Fitting a helical minibinder to a pyrophosphokinase surface

This site poses a mixed chemical problem. A helix studded with arginines lies beside a strand of small nonpolar residues, with glutamates nearby, so a binder has to accommodate charge, hydrophobic surface and exposed backbone together. The target is 2-amino-4-hydroxy-6-hydroxymethyldihydropteridine pyrophosphokinase from Planctomycetota, and the binder is a 74-residue design with two helices. All structures and effects here are computed, not measured.

Target sequence: MADAYVGLGSNVGDRAALLRRAIGLLARSQGVEVAAVSAFIETEPVGGPAGQPMYLNAVVHLRVAISPHELLDRLLGIEAELGRVRGERWGPRTIDLDLLLYDSLVLRTASLTLPHPRMHERRFVLGPLAEIAPQAVHPTTGRTVAELLSELRG

Starting binder: MKARERIDDLLGEIFGAQGEYAQRLKKLLEELGVPEEEARRLLERFNETMEEAFRRISAIGKRIIALIEERERQ

Computed backbone of the complex, before any changes:
């Protein structure tokens, strides 16, 4: 089993229900076990159009028997399922599931970069991740999640 | 709404509550003046217990889904 960490975010519709449904889908996925779930936090949108609704963010710790690319495919499938329906009802990007870490793997392929390239700059990732895995190591910086969070300027 | 979706929602509600309750427990321990090291150990036990429970609850959920799928094929 490998340790994987996934960021969840939504700013459209019933955000908490979307995050919960994504967690439920992960929990029954073959080769995937949910080990921990952070609190859901509300954050201000950082980029994109003015007037965006607040995000609801969380991080989950998974224990997985599947490869990083297989896990990514599973995450993309969940995004599609929860964001589907002619696009209009939920719209594009109703929920984002981002693979943050997969053990200590450093990987760059056309479809997947690990560690997630922006996680070390994002309080809305590092905060929830530190709640459940403060000692997890970001392999390219050599810092723990707690250290990265404490070094972040805002 | 399909039975699978109802099970997914229930699992999501159960698992999604962990972070909130961990934060509430931490705050309570601070308000009660529990020494920092003891509070840390108590929170660690809580989170370890939740992980074990999640594994068992997930197995139950997977079993329920399998039974539903078997019935639908018959």
């Amino acid at each position: 089993m490998a340790d994987a960490y996934v960021g969840l975010g939504s700013n459209v519709g019933d955000r908490a229900a979307l995050l919960r449904r994504a967690i439920g889908l992960l929990a029954r996925s073959q080769g995937v076990e949910v080990a921990a779930v952070s609190a859901f936090i509300e954050t201000e949108p950082v980029g994109g159009p003015a007037g965006q609704p607040m995000y609801l963010n969380a991080v989950v710790h998974l224990r997985v028997a599947i490869s990083p690319h297989e896990l990514l495919d599973r995450l993309l499938g969940i995004e599609a399922e929860l964001g589907r329906v002619r696009g209009e009802r939920w719209g594009p990007r109703t929920i984002d599931l981002d693979l943050l870490l997969y053990d200590s793997l450093v990987l760059r392929t056309a479809s997947l970069t690990l560690p997630h390239p922006r996680m070390h700059e994002r309080r809305f990732v590092l905060g929830p991740l530190a709640e459940i895995a403060p000692q997890a190591v970001h392999p390219t910086t050599g810092r723990t999640v707690a250290e990265l969070l404490s070094e972040l300027r805002g | 709404m399909k039975a699978r979706e109802r099970i997914d929602d229930l699992l999501g509600e159960i698992f999604g509550a962990q972070g909130e309750y961990a934060q509430r427990l931490k705050k309570l321990l601070e308000e009660l003046g529990v020494p920092e090291e003891e509070a840390r150990r108590l929170l660690e036990r809580f989170n370890e217990t939740m992980e074990e429970a999640f594994r068992r609850i997930s197995a139950i959920g997977k079993r329920i889904i399998a039974l539903i799928e078997e019935r639908e094929r018959q």

Each variant is built on the best design so far and compared with it. I call that design the baseline. Replacements are always in the binder, and the residues they contact are the target's.

The first variant combines M1E, F15L, E51P and K62E. Met1 grazes target Arg21, and Phe15 rests on Ile23, Ala27 and Val34. Glu51 lies against Ala35 and forms a salt bridge with Arg63, while Lys62 contacts Arg28 and hydrogen-bonds to the Val32 backbone. This variant is predicted to associate far less readily than the baseline, and no reliable pose emerges. Proline in a helix and a charge reversal at 62 are both plausible causes, but they cannot be separated from the other changes.

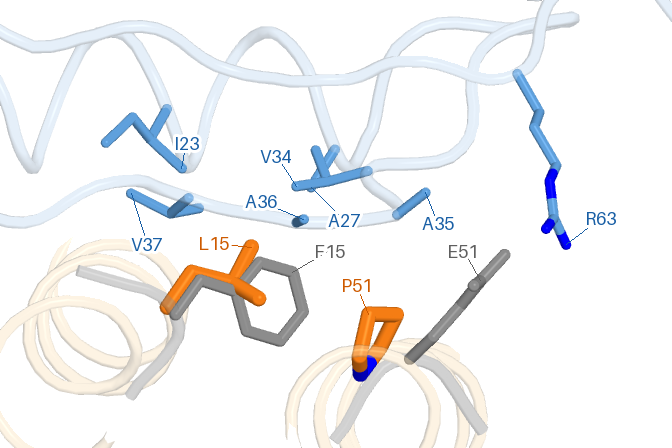
F15L and E51P near target Ile23, Ala27, Val34, Ala35 and Arg63, with old side chains gray, new ones orange and target residues blue. Dashes in these pictures mark polar contacts in a single prediction; the text goes by what most predictions agree on, which may be fewer bonds.

E13S shortens a glutamate that lies against target Arg20. Upon this replacement, the complex is predicted to form about as readily, so the baseline stays. Ser13 hydrogen-bonds to Arg20, and binder Asp9 shifts its salt bridge from Arg21 to Arg20. These polar contacts seem able to rearrange at little cost.

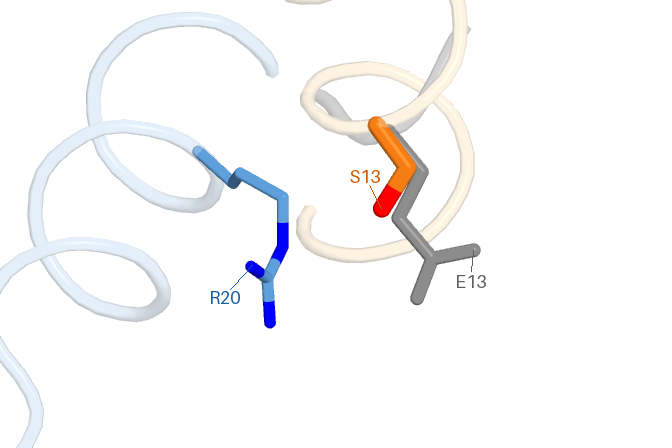
E13S beside target Arg20.

Next come R4W, D8Q, E20Y and Q23T. Arg4 skims target Arg28, while Asp8 sits against Gly24, Leu25 and Arg28 and forms a salt bridge with that arginine. Glu20 brushes Ala39, and Gln23 contacts Ala39 and hydrogen-bonds to Glu131. The set is expected to lower affinity sharply. Trp4 packs on Arg28, Gln8 keeps its neighbors but trades the salt bridge for a hydrogen bond, and Tyr20 and Thr23 only graze Ala39. Elsewhere in the binder, Ser58 bonds to the Ala27 backbone, Glu69 pairs with Arg28, and Ile65 loses its packing there. The new contacts may simply be worth less than those given up at 8 and 23.

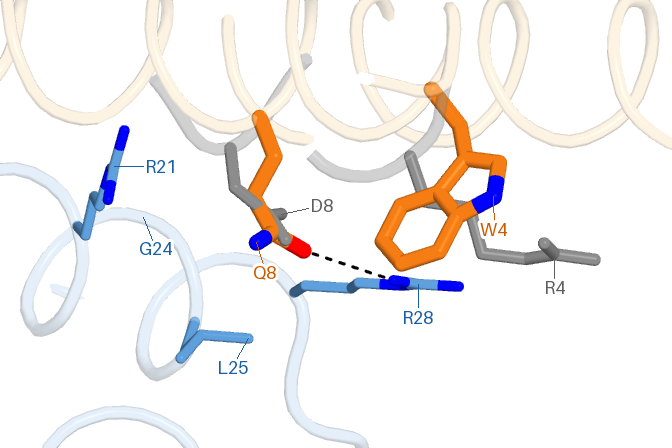
D8Q and R4W near target Arg21, Gly24, Leu25 and Arg28.

E51D removes one methylene from the glutamate that contacts target Ala35 and Arg63. The variant is computed to associate much less readily than the baseline. Yet Asp51 keeps both the packing and the salt bridge, so the contacts do not explain the loss. Aspartate's shorter reach or lower helix propensity might contribute.

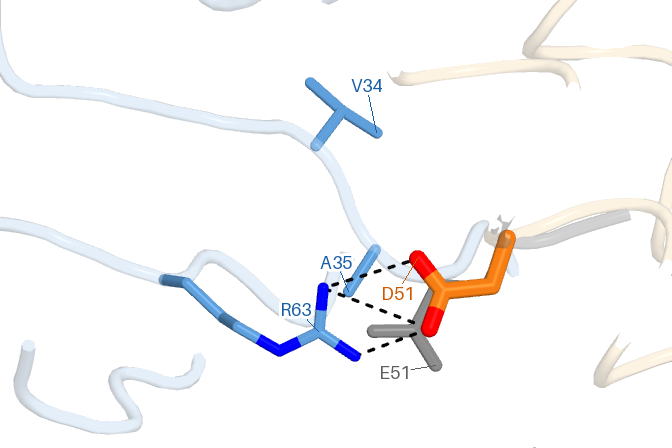
E51D with target Val34, Ala35 and Arg63.

G12E adds a charged side chain where glycine lightly touches target Arg20, Ile23 and Gly24. With this replacement, the modelled complex forms far less readily and has no dependable pose. An acid near arginines looks attractive on paper, but the helices probably approach too closely here to admit it. A glycine with little contact can still matter for the room it leaves.

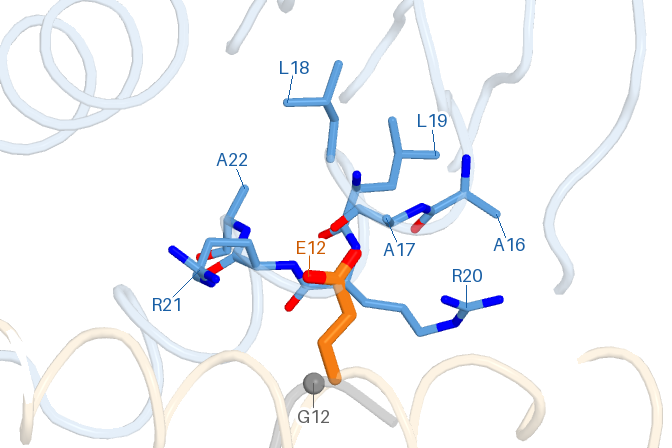
G12E laid onto the earlier design's pose, near target residues Ala16 through Ala22.

G12A, E20K, S58E and K62R are tried together. Gly12 faces the target helix as before, Glu20 and Ser58 graze Ala39 and Ala27 respectively, and Lys62 contacts Arg28 and the Val32 backbone. A large drop in affinity is expected, and the binder has no convincing placement. Crowding at 12 or 58 is a reasonable guess, though no replacement is isolated.

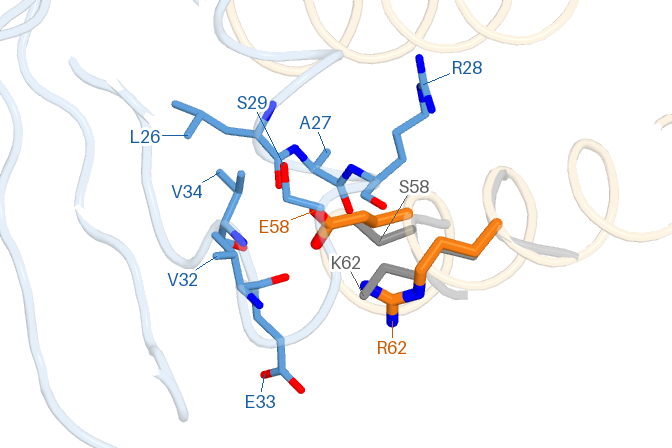
K62R and S58E laid onto the earlier design's pose, near target Ala27, Arg28, Val32 and Val34.

F15M replaces the aromatic ring resting on target Ile23, Ala27 and Val34. This variant is predicted to associate more readily and becomes the baseline. Met15 touches the same residues, so the gain presumably lies in the quality of the fit. A flexible, unbranched side chain may settle between the target's helix and strand more easily than a rigid ring.

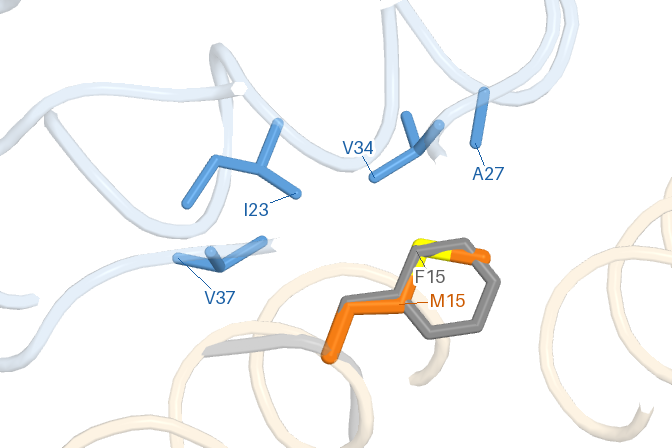
F15M among target Ile23, Ala27, Val34 and Val37.

On the Met15 baseline, the next variant carries D8N, L11E, E20R and E51V. Asp8 and Glu51 hold their salt bridges to target Arg28 and Arg63, Leu11 skims Gly24 and Ala27, and Glu20 skims Ala39. After these replacements, the complex is predicted to form far less readily, with no trustworthy pose. Neither Asn8 nor Val51 can form a salt bridge, and Glu11 brings charge toward a nonpolar patch. Any of these could contribute.

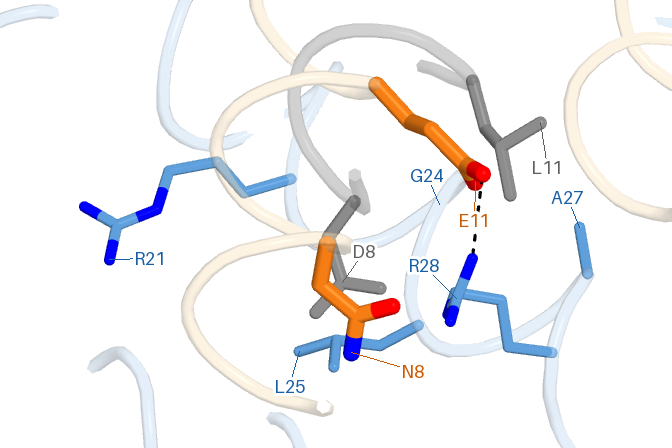
D8N and L11E near target Arg21, Gly24, Leu25, Ala27 and Arg28.

Another variant brings together Q18H, E48R, S58G and I65L. Gln18 contacts target Ala36 and hydrogen-bonds to the Val37 backbone, and Glu48 has no lasting target contact. Ser58 grazes Ala27, and in this baseline Ile65 only brushes Arg28. The combination is expected to raise affinity, and all of it is carried forward. His18 keeps its predecessor's contacts and adds packing on Val37, while Leu65 settles against Arg28. Arg48 stays clear of the target and Gly58 still grazes Ala27. Binder Lys62 gains a hydrogen bond to the Ala27 backbone and contact with Gln30, although Asp8 now lies near the like charge of target Glu81. Closer packing may explain the gain, but no single replacement can claim it.

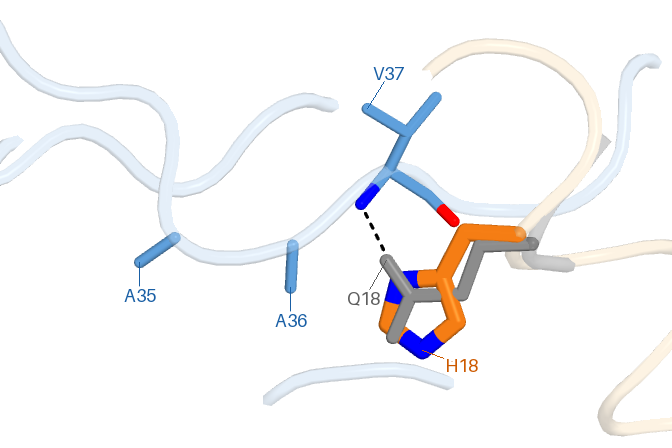
Q18H beside target Ala35, Ala36 and Val37.

E5G, D8E, F54L and R55F touch both binder helices. Glu5 lies against target Arg21, Asp8 pairs with Arg28, Phe54 covers Val34, and Arg55 contacts Glu33. The variant is computed to associate far less readily than the new baseline, and its pose is unresolved. Gly5 removes a contacting side chain and may loosen the helix, while Phe55 takes a positive charge away from a target acid. The cost of lengthening Asp8 cannot be read from this mixture.

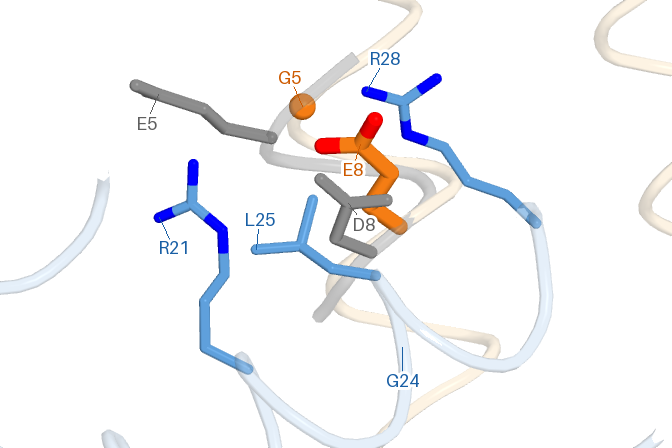
D8E and E5G near target Arg21, Gly24, Leu25 and Arg28.

P35D changes a residue in the binder's connecting loop that has no steady contact with the target. The complex is then predicted to form about as readily, and the baseline is kept. Asp35 also stays off the target, which probably accounts for the tolerance. Binder His18 loses its packing on Val37, hinting that this contact is not essential.

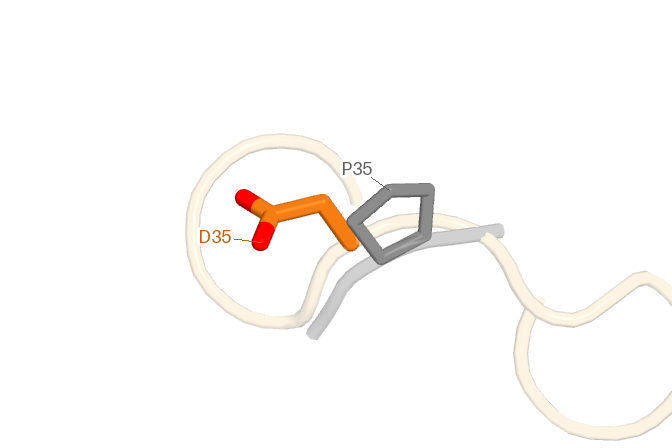
P35D, with no target residue close enough to be drawn.

The next set is G12A, H18R, E20R and R41E. Gly12 lightly touches the target helix, His18 lies on Ala36 and Val37 with its backbone hydrogen bond, Glu20 brushes Ala39, and Arg41 has no persistent partner. These replacements are expected to lower affinity greatly, and no credible pose remains. Ala12 again appears in a large loss, but a long, charged Arg18 could also disturb the fit along the strand.

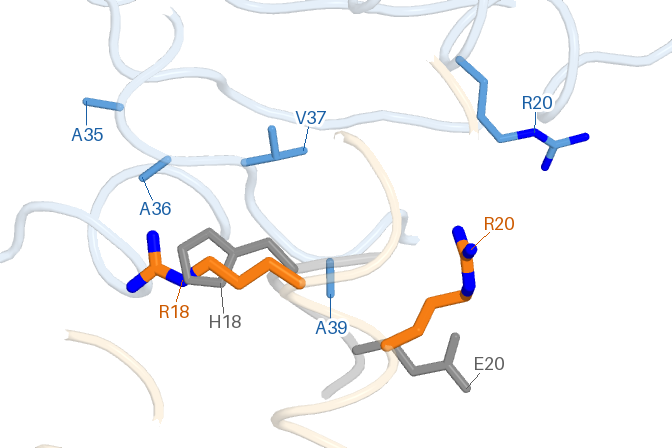
H18R and E20R near target Arg20, Ala35, Ala36, Val37 and Ala39.

L11F, G19A, E51Q and L65R follow. In this baseline Leu11 packs against target Ala27, Glu51 against Ala35 and Leu65 against Arg28, while Gly19 makes a backbone-to-backbone hydrogen bond with Val37. The variant is predicted to associate much less readily, without a settled pose. A methyl group at 19 might hold the backbones apart, and Arg65 would face another positive charge. Neither idea is tested alone.

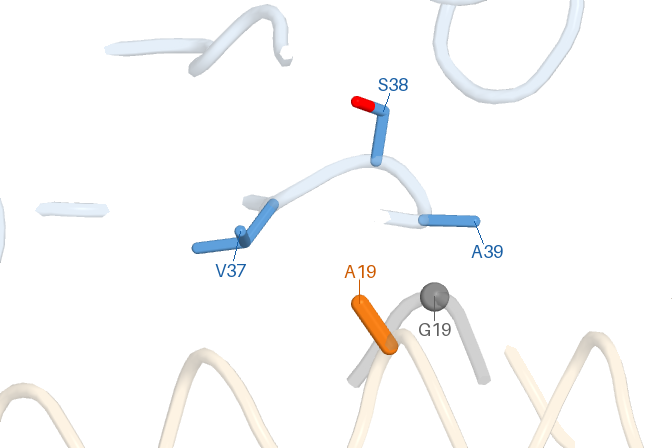
G19A beside target Val37, Ser38 and Ala39.

M1Y, M15L, E20D and E51D make up the next variant. Met1 and Glu20 graze target Arg21 and Ala39, Met15 sits on Ile23, Ala27 and Val34, and Glu51 contacts Ala35. Upon these replacements, the modelled complex forms far less readily and cannot be placed with confidence. E51D was costly by itself on an earlier baseline and may be enough here, so this says little about leucine at 15.

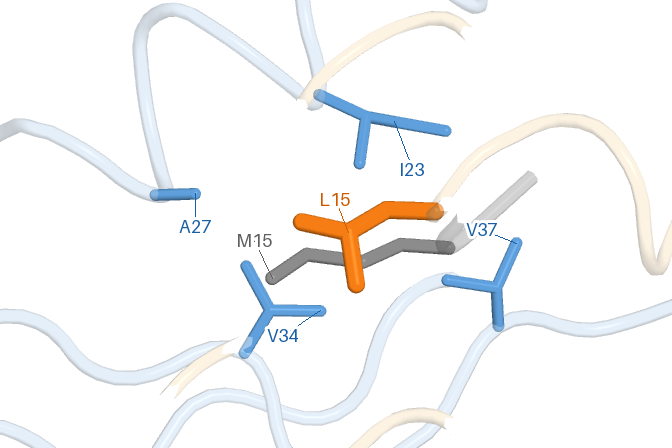
M15L among target Ile23, Ala27, Val34 and Val37.

D8R reverses the charge of the aspartate that lies against target Gly24 and Leu25, pairs with Arg28 and sits near Glu81. It is expected to lower affinity steeply, and no reliable pose is found. Any relief of repulsion from Glu81 seems to be outweighed by losing the salt bridge and putting a bulky cation between target Arg21 and Arg28.

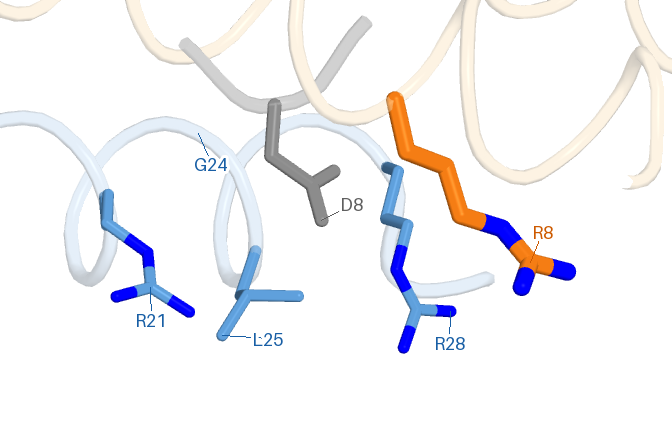
D8R near target Arg21, Gly24, Leu25 and Arg28.

D9E, M15W, G58D and K62E are combined next. Asp9 forms a salt bridge with target Arg21, Met15 occupies the nonpolar patch, and Gly58 skims Ala27. Lys62 hydrogen-bonds to the Ala27 and Val32 backbones and contacts Arg28 and Gln30. This variant is computed to associate far less readily, and its placement is uncertain. Tryptophan may be too large for the patch, and glutamate cannot donate hydrogen bonds to backbone carbonyls as lysine can. The blame may well be shared.

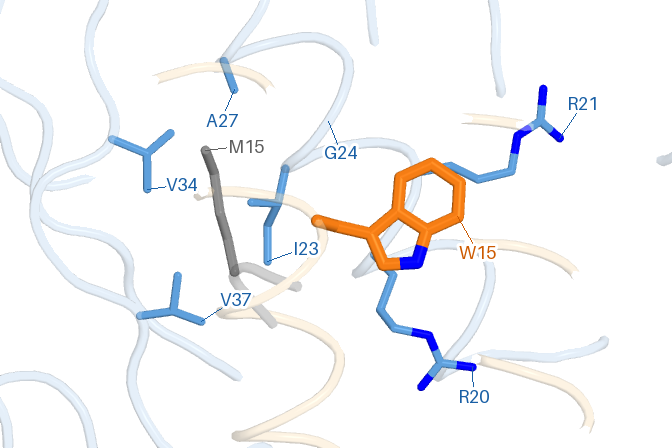
M15W near target Arg20, Ile23, Gly24, Ala27, Val34 and Val37.

L10I swaps in an isomer at a first-helix position with no lasting target contact. With it, the complex is predicted to form about as readily, and the baseline is unchanged. Ile10 also stays off the target, and the similar hydrophobic bulk probably preserves the binder's own packing.

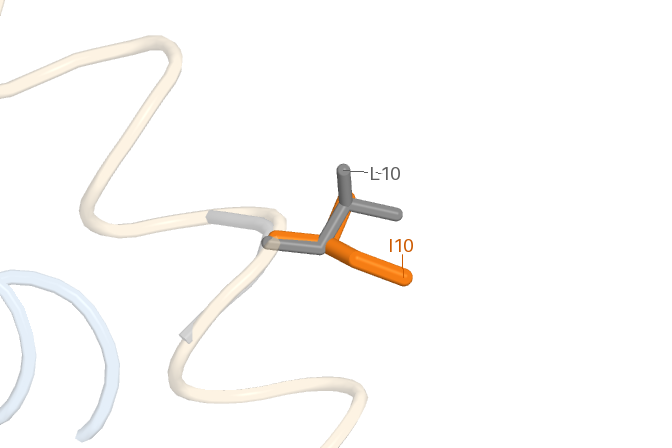
L10I, with no target residue near enough to be shown.

G12A, M15Y, G16E and A39R are introduced together. Gly12 grazes target Arg20, Ile23 and Gly24, Met15 rests on Ile23, Ala27 and Val34, and Gly16 brushes Ile23, Val37 and Phe40. Binder Ala39 has no steady contact. The set is expected to lower affinity severely and leaves no dependable pose. Filling both glycine positions while enlarging residue 15 probably crowds this face, and Glu16 would put charge against hydrophobic residues, but the individual effects are unknown.

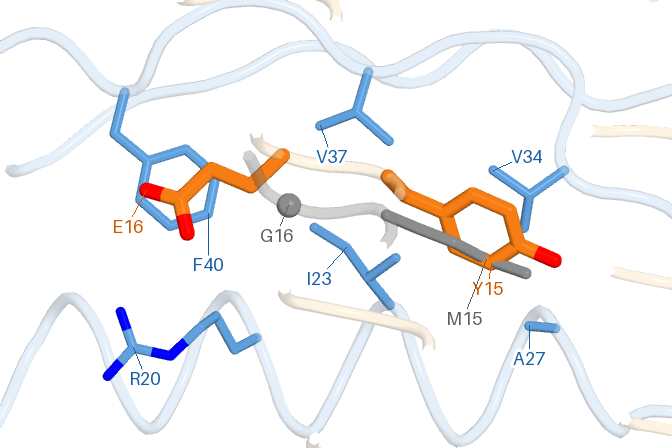
M15Y and G16E near target Arg20, Ile23, Ala27, Val34, Val37 and Phe40.

The best design overall carries F15M, Q18H, E48R, S58G and I65L. It is predicted to bind better than the starting design, and its interface is modelled with confidence.

Final binder: MKARERIDDLLGEIMGAHGEYAQRLKKLLEELGVPEEEARRLLERFNRTMEEAFRRIGAIGKRILALIEERERQ

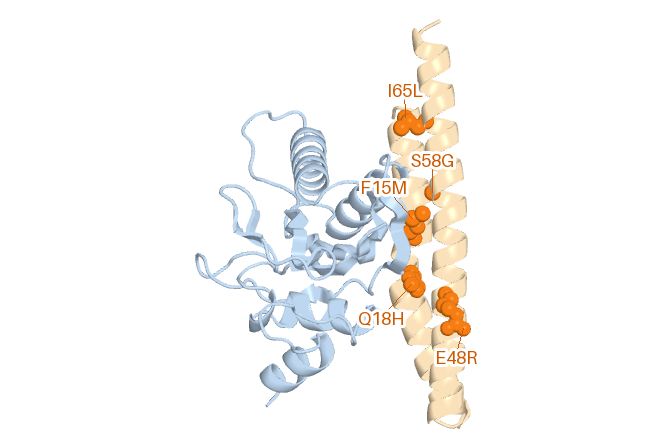
The whole final complex, with the target pale blue, the binder pale orange and side chains that differ from the start as orange spheres.

For this target, the predictions favor a binder whose first helix lies close to the surface. Methionine is preferred to phenylalanine at 15, against target Ile23, Ala27 and Val34. Asp8 supplies a short acid for target Arg28, and Gly12 leaves room for the target helix. Gly16 and Gly19, the latter bonded to the target's Val37 backbone, also look worth keeping, although they were changed only in combinations. Binder Glu5, Asp9 and Gln23 meet the charges of target Arg21 and Glu131, and Leu11 adds nonpolar contact with Ala27.

On the second helix, the predictions favor glutamate over aspartate at 51, beside target Ala35. The best design also uses Phe54 on target Val34, Arg55 by Glu33, and Lys62 as a donor to the target backbone. His18, Gly58 and Leu65 are supported only as a group, together with Arg48. Binder positions 10, 13 and 35 tolerate the replacements tried. The clearest things to avoid are arginine at 8, glutamate at 12 and aspartate at 51, each predicted to be very costly alone. Even alanine at 12 deserves caution, since every variant containing it has a much lower predicted affinity.